Q: The target is a bacterial GTP pyrophosphokinase, and the binder is a 67-residue minibinder.

Target sequence: MSTLERAIAIAAQAHEGQFDKGGSPYILHPLKVMMRVSTLEERMAAVLHDVVEDTPVTLDELREQGFSQAVLAAIDALTKREGEDYPLFVERAGRDPIARVVKLADLAENSDLARLHNPTEKDFQRLEKYRNAIAYLTDLHPPL

Starting design: MRRRYKIRNTEEAIAYLEDLLEEYEEYLASPSPDSPAARARYREERADLRRFLAMFREMDRRRRAAQ

Backbone model:
Amino acid sequence: MSTLERAIAIAAQAHEGQFDKGGSPYILHPLKVMMRVSTLEERMAAVLHDVVEDTPVTLDELREQGFSQAVLAAIDALTKREGEDYPLFVERAGRDPIARVVKLADLAENSDLARLHNPTEKDFQRLEKYRNAIAYLTDLHPPL
Amino acid sequence: MRRRYKIRNTEEAIAYLEDLLEEYEEYLASPSPDSPAARARYREERADLRRFLAMFREMDRRRRAAQ
């Protein structure tokens, strides 16, 4: 079985050389999301949540590293599919109990207006989309 | 970043984040012409990196103590 430390190492390696829109090392985002959640499996899923979406690393490669099926299912639920409608993606993430918690943490990090310089109309539209997703996921009661 | 890391364990992950923090420390110590807003962002990220390193060192200490 893999460890949180291994998950952090994989994420750091996979995101090396990636930057956010503000020019910060991208690895800071999954680390901040990880700090917002509490269980070991939630933290592993949080730190890895963009690895499959944004890097060449695959779910099969993560499975080979020994991550549990619960963690792998959460990462899969957190990986937006090509052409997937955003509200349907949010609904799919909400069906997985780990992914729901991680997606809420991710949305909270992405909604931090204090880090925006001169927010644009697109920024406010994106924040409204995030607010709607947070409302949807917050109203869900975990099925399991 | 002048070197690529092979990050296989907590010690190597800590070393990677320490090197990143050192880059921030060197930047903030230099007489940079960058704007006050840019320097403020670097200070915030330095604080984030320090917090992450404190957490990782404590987590590693607890894991080693349990073995």
């Amino acid at each position: 079985m893999s460890t949180l430390e291994r998950a952090i190492a994989i994420a750091a390696q996979a995101h090396e050389g990636q930057f956010d829109k503000g020019g910060s090392p991208y690895i800071l985002h999954p680390l901040k999301v990880m700090m917002r959640v509490s269980t070991l499996e939630e933290r592993m899923a949080a730190v890895l949540h963009d690895v499959v979406e944004d890097t060449p690393v695959t779910l099969d490669e993560l499975r080979e590293q020994g991550f549990s099926q619960a963690v792998l299912a959460a990462i899969d639920a957190l990986t937006k599919r090509e052409g997937e409608d955003y509200p349907l993606f949010v609904e799919r993430a909400g069906r997985d109990p780990i992914a729901r918690v991680v997606k809420l943490a991710d949305l909270a990090e992405n909604s931090d207006l204090a880090r925006l310089h001169n927010p644009t109309e697109k920024d406010f539209q994106r924040l409204e989309k995030y607010r709607n997703a947070i409302a949807y996921l917050t109203d869900l009661h975990p099925p399991l | 970043m002048r070197r690529r890391y092979k990050i296989r364990n907590t010690e190597e992950a800590i070393a990677y984040l320490e090197d990143l923090l050192e880059e921030y420390e060197e930047y903030l110590a230099s007489p940079s012409p960058d704007s006050p807003a840019a320097r403020a962002r670097y200070r915030e990220e330095r604080a984030d990196l320090r917090r992450f390193l404190a957490m990782f060192r404590e987590m590693d200490r607890r894991r080693r103590a349990a073995q």

How does this design sit on the target?

A: Mostly through its second helix. Binder L49, F52, M55, F56 and M59 cover a largely hydrophobic patch that includes target L4, I8, L28, L31, M34 and M35. Binder R41 and E45 hydrogen-bond to target S24, while binder D48 and R63 form salt bridges with target K32 and E5, respectively. The binder's loop residue I7 and first-helix residues T10 and L20 add packing. Every structure and outcome here is a model's prediction, not a laboratory measurement.

Q: With that as the working design, what does F52A do?

A: It is expected to hurt. The binder's F52 ring lies against target L28, L31, K32 and M35. Alanine's methyl group probably leaves that space unfilled, and the model cannot place the binder reliably.

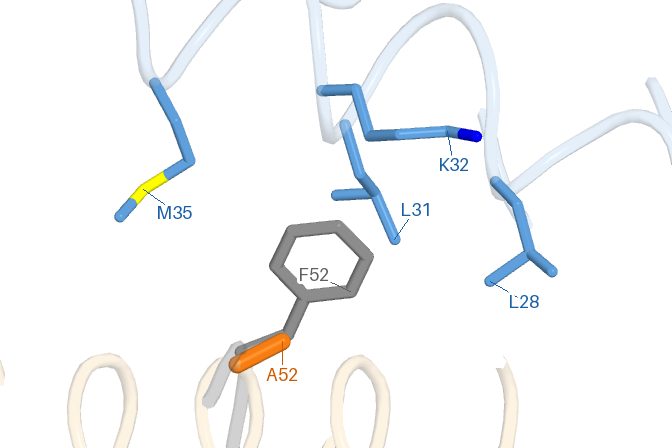
F52A laid onto the earlier pose, with the old side chain gray, the new one orange, and target L28, L31, K32 and M35 blue. The close-ups each come from a single predicted structure, whose polar contacts are dashed; the text counts only contacts that most of the models share.

Q: What about I7V/D48E/F52M?

A: This candidate is less likely to bind, by the model. It shortens the loop side chain touching target A9 and A12, lengthens the acid paired with target K32, and swaps the ring for a flexible chain. No dependable arrangement emerges, and no single substitution can be blamed.

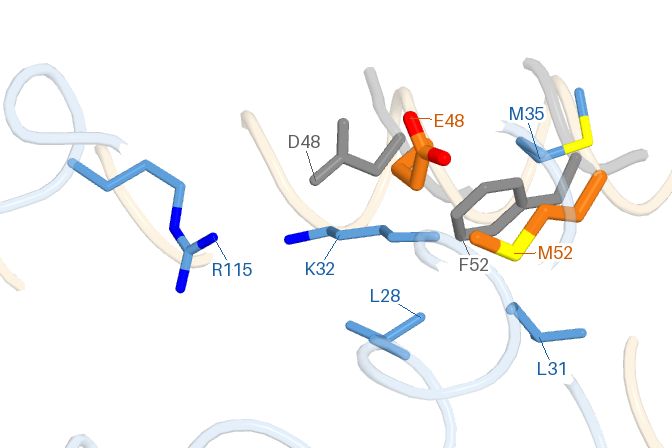
F52M and D48E beside target L28, L31, K32, M35 and R115.

Q: And L49I?

A: Predicted binding is about the same. Leucine rests on target L28, whereas isoleucine, which branches nearer the backbone, only grazes it. Close packing here seems to matter little, and the working design keeps leucine.

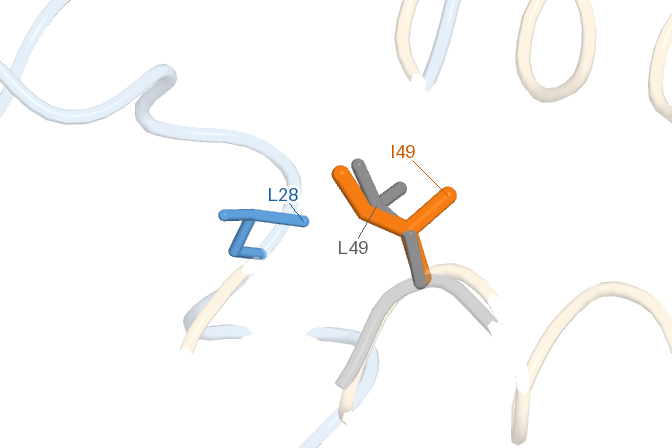
L49I next to target L28.

Q: How does E45Q fare?

A: It is computed to be unfavorable. Binder E45 hydrogen-bonds to target S24 and leans on target L28; with glutamine, the binder's placement becomes uncertain. The two side chains are similar in size, which suggests that the charged carboxylate matters, perhaps as the stronger hydrogen-bond acceptor.

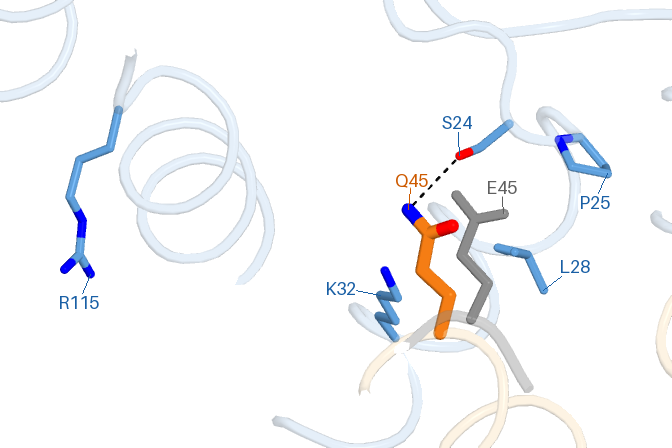
E45Q among target S24, P25, L28, K32 and R115.

Q: What happens with I7W/R41L/F52I?

A: It is predicted to bind more weakly. A bulky ring arrives beside target A9 and A12, leucine cannot make arginine's hydrogen bond to target S24, and position 52 loses its flat face. Any of these could explain why the model finds no settled fit.

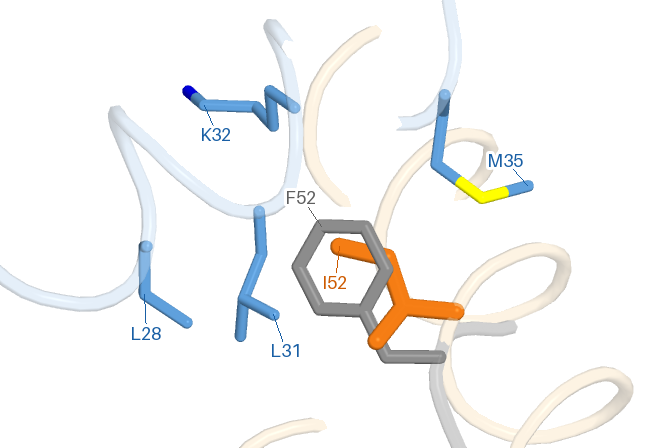
F52I facing target L28, L31, K32 and M35.

Q: And T10Y/R41H/R51L?

A: Together they are expected to hurt. Beforehand, binder T10 touches target E5, binder R41 bonds to target S24, and binder R51 brushes target M35. Histidine may lack arginine's reach, but the new complex is too uncertain to show that, and the effects cannot be separated.

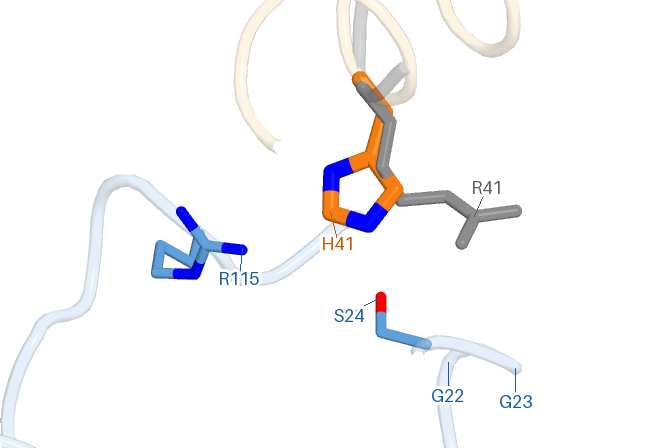
R41H laid onto the earlier pose, near target G22, G23, S24 and R115.

Q: What does F52D give?

A: A candidate less likely to bind, by the model, with no trustworthy placement. Although target K32 is nearby, the ring's other neighbors are target L28, L31 and M35. Burying a short, charged side chain among them is probably costly.

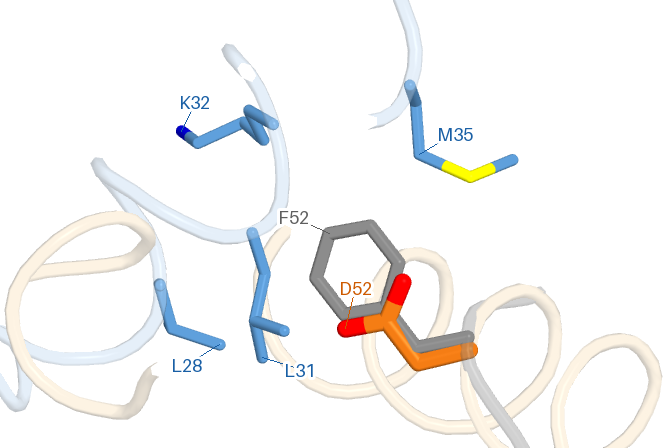
F52D laid onto the earlier pose, with target L28, L31, K32 and M35.

Q: How about R3Q/E44L/E45S?

A: The combination is computed to be unfavorable. Binder R3 only skims target E16 and binder E44 has no regular partner, while binder E45 engages target S24 and L28. The new contacts are unresolved. Given E45Q, losing that glutamate is a plausible cause, though it is not isolated here.

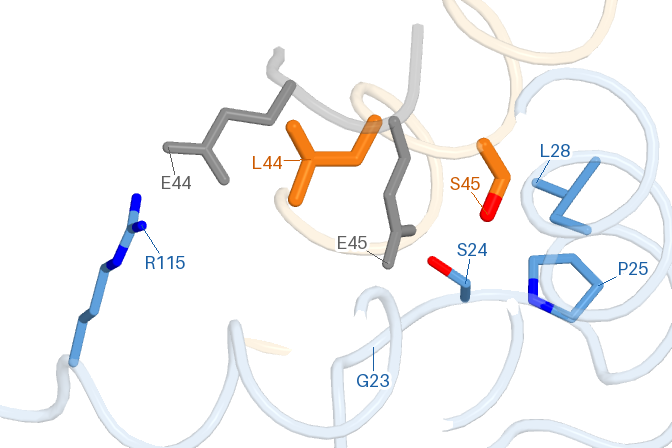
E45S and E44L near target G23, S24, P25, L28 and R115.

Q: What about A38I/R51E/M55F?

A: It is predicted to bind far more tightly and becomes the working design. All three lie in the second helix. Binder F55 keeps methionine's contacts with target M34 and M35 and also reaches target L4, so the ring plausibly covers more hydrophobic surface. Binder E51 settles against target M35, which arginine only brushed, and binder I38 lightly meets target H117, where alanine had no lasting contact. This candidate alone cannot divide the credit.

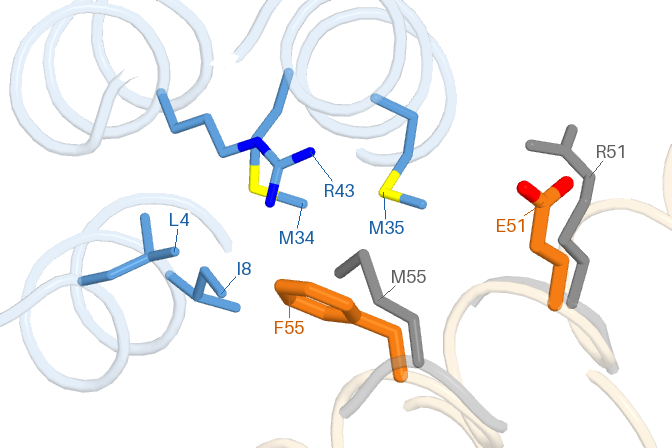
M55F and R51E with target L4, I8, M34, M35 and R43.

Q: How does Y5H/A37E/F52W compare with that?

A: It is much less likely to bind, by the model. Binder Y5 makes a backbone hydrogen bond to target Q13 and rests on target E16, and binder A37 grazes target H117. Tryptophan may be too large for the space F52 occupies, but with three substitutions and no reliable structure, that is only an inference.

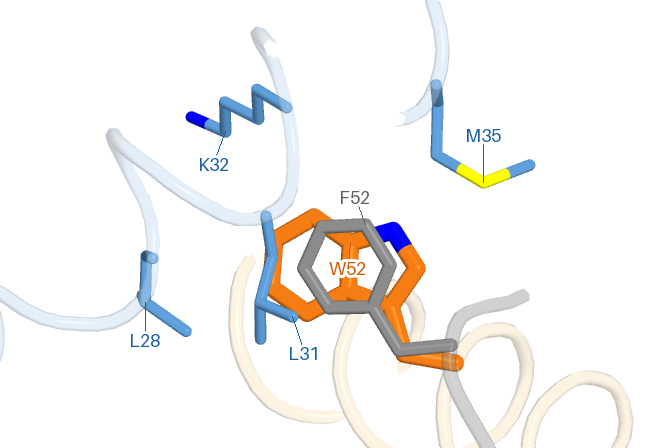
F52W beside target L28, L31, K32 and M35.

Q: And I38A, restoring the alanine?

A: That is expected to hurt greatly, so I38 stays. The light touch on target H117 disappears, as does a salt bridge from binder E44 to target R115, although binder Y5 and R41 gain hydrogen bonds to target E16 and S24, respectively. Isoleucine matters more than its slight contact explains, perhaps by influencing how this part of the helix sits.

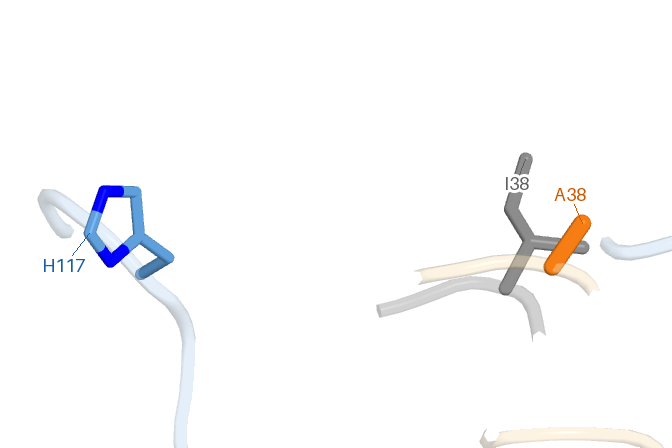
I38A near target H117.

Q: What does E12D do?

A: It is computed to be favorable and is carried forward. Neither acid at this first-helix position makes sustained contact with the target. Binder R41 gains a hydrogen bond to target S24, but it does so with I38A too, so the contacts do not really explain the result.

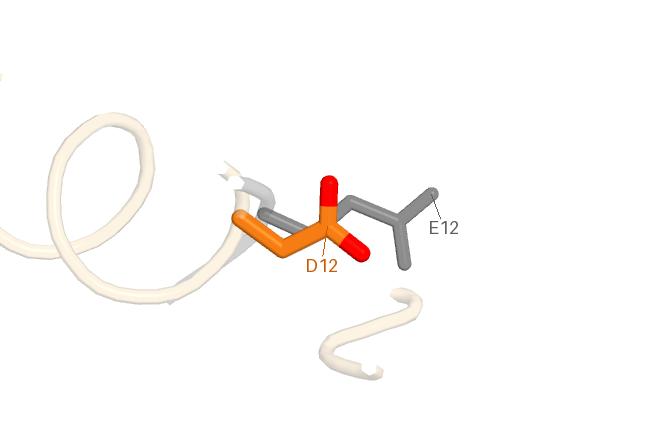
E12D, with no target residue close enough to be drawn.

Q: How does F52L fare?

A: It is predicted to bind far more weakly. Leucine still reaches target L31 and M35 but loses L28 and K32. Elsewhere, binder L20 picks up target L28 and binder D48 pairs with target R115, while the binder's loop gives up contacts with target Q13 and E16. Hydrophobicity alone seems insufficient; phenylalanine's breadth probably lets it span the site.

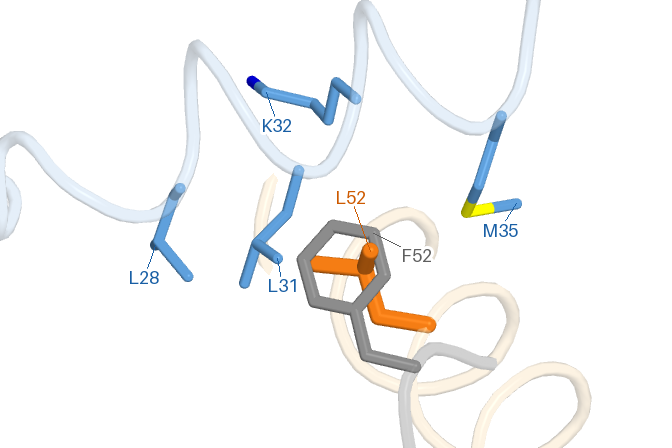
F52L with target L28, L31, K32 and M35.

Q: And R4N/R41Y/F52Y?

A: This set is computed to be strongly unfavorable, and the binder's position is unresolved. Binder R4 hardly meets target E16, but binder R41 hydrogen-bonds to target S24 and the backbone of target G22. Tyrosine may not reproduce those bonds, and at position 52 it brings a hydroxyl into mostly nonpolar surroundings. Each substitution's share is unknown.

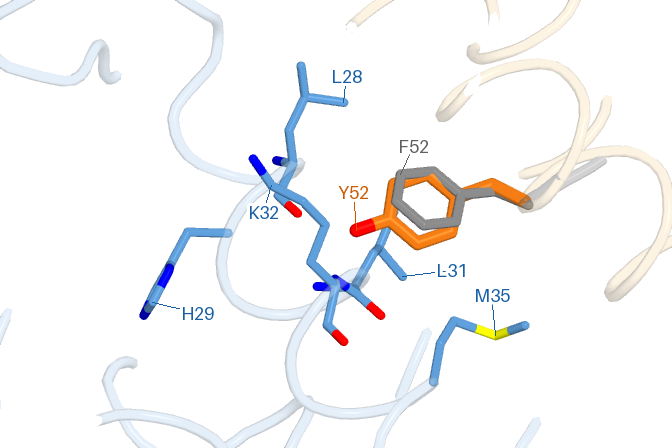
F52Y laid onto the earlier pose, among target L28, H29, L31, K32 and M35.

Q: What about R41N alone?

A: It is expected to hurt considerably. Arginine's hydrogen bonds to target G22 and S24 give way to glancing contact with target S24 and R115. Binder F56 also leaves target L31, although binder Y5 gains a backbone bond to target E16. Asparagine is polar but probably too short to bond with this target loop.

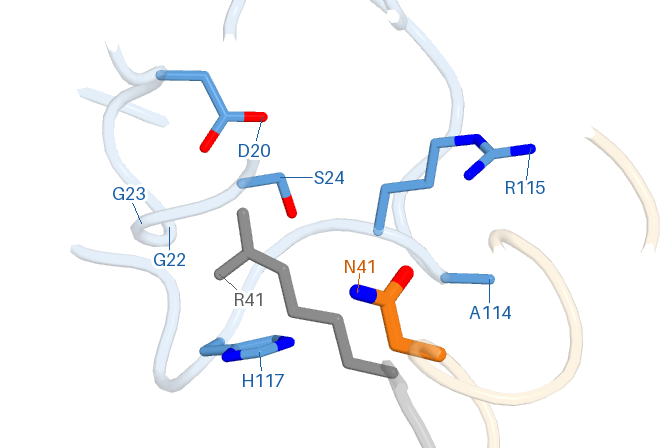
R41N near target D20, G22, G23, S24, A114, R115 and H117.

Q: What happens with Y16W/E45K/R63M?

A: The candidate is far less likely to bind, by the model. Binder Y16 lies against target A12 and E16, and binder R63 now only skims target E5. Binder E45 sits near the like-charged target D20, so lysine might seem attractive, but the glutamate also bonds to target S24 and touches L28. Losing it may contribute, though the substitutions are not separated and no clear structure results.

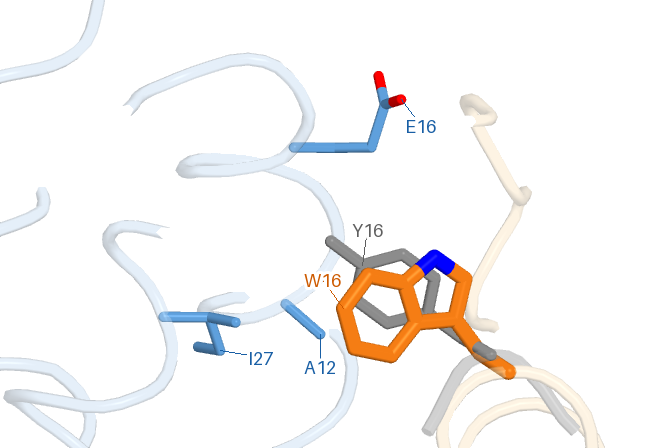
Y16W laid onto the earlier pose, beside target A12, E16 and I27.

Q: And M59W?

A: It is predicted to bind much more weakly. Late in the second helix, the flexible methionine fits against target L4, E5 and I8. With tryptophan the model cannot seat the binder convincingly, perhaps because the rigid double ring lacks room.

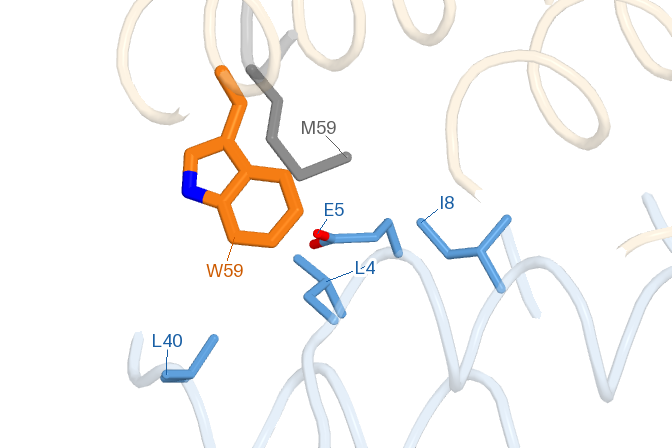
M59W with target L4, E5, I8 and L40.

Q: What does T10L do?

A: It is expected to help and joins the working design. Threonine and leucine both rest against target E5, so the contacts offer no clear reason. Leucine may cover that glutamate's nonpolar stem better, or may stabilize the binder's first helix.

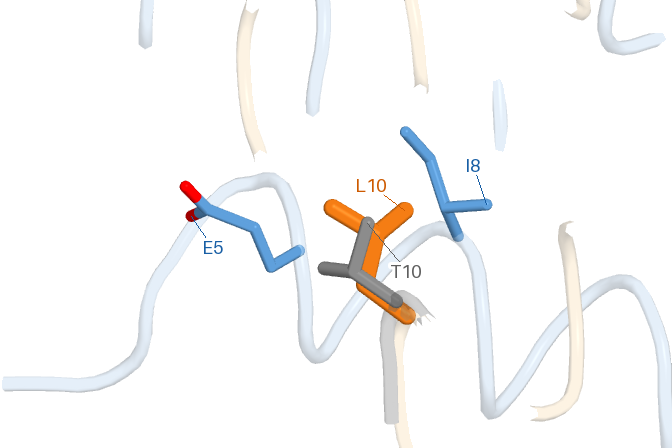
T10L next to target E5 and I8.

Q: Which design ranks highest overall?

A: The one carrying T10L/E12D/A38I/R51E/M55F. It is predicted to bind far more tightly than the start, and its interface is modelled with confidence.

Final design: MRRRYKIRNLEDAIAYLEDLLEEYEEYLASPSPDSPAIRARYREERADLREFLAFFREMDRRRRAAQ

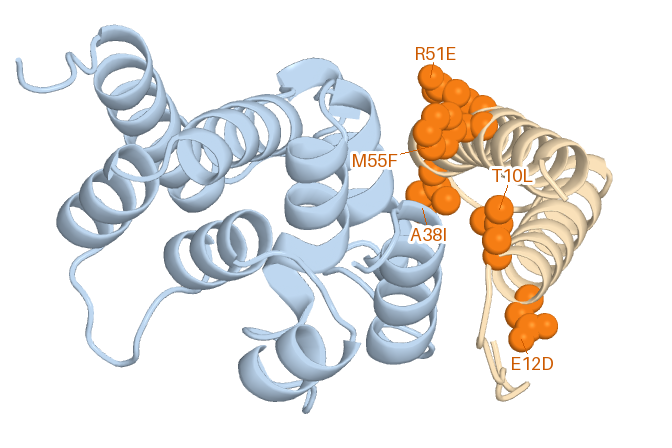
The whole final complex, with the target pale blue, the binder pale orange, and side chains that differ from the start as orange spheres.

Q: So what does this target want from a binder?

A: The predictions favor a closely fitted hydrophobic helix face: phenylalanine at binder position 52 against target L28, L31, K32 and M35, and flexible methionine at 59 against target L4, E5 and I8. Binder F55 and E51, beside target M35, are supported only as part of a combined substitution.

Around target S24, they favor a long arginine at binder position 41 and a charged glutamate at 45. Binder E44 and D48 add salt bridges to target R115, and D48 to target K32, though neither is varied alone. The predictions also prefer binder I38, D12 and L10, for less evident reasons, and tolerate leucine or isoleucine at 49.

They argue against shrinking or charging binder position 52, shortening 41, neutralizing 45, trimming 38 to alanine, or placing tryptophan at 59. Larger rings at 52 also look risky, although they appear only alongside other substitutions.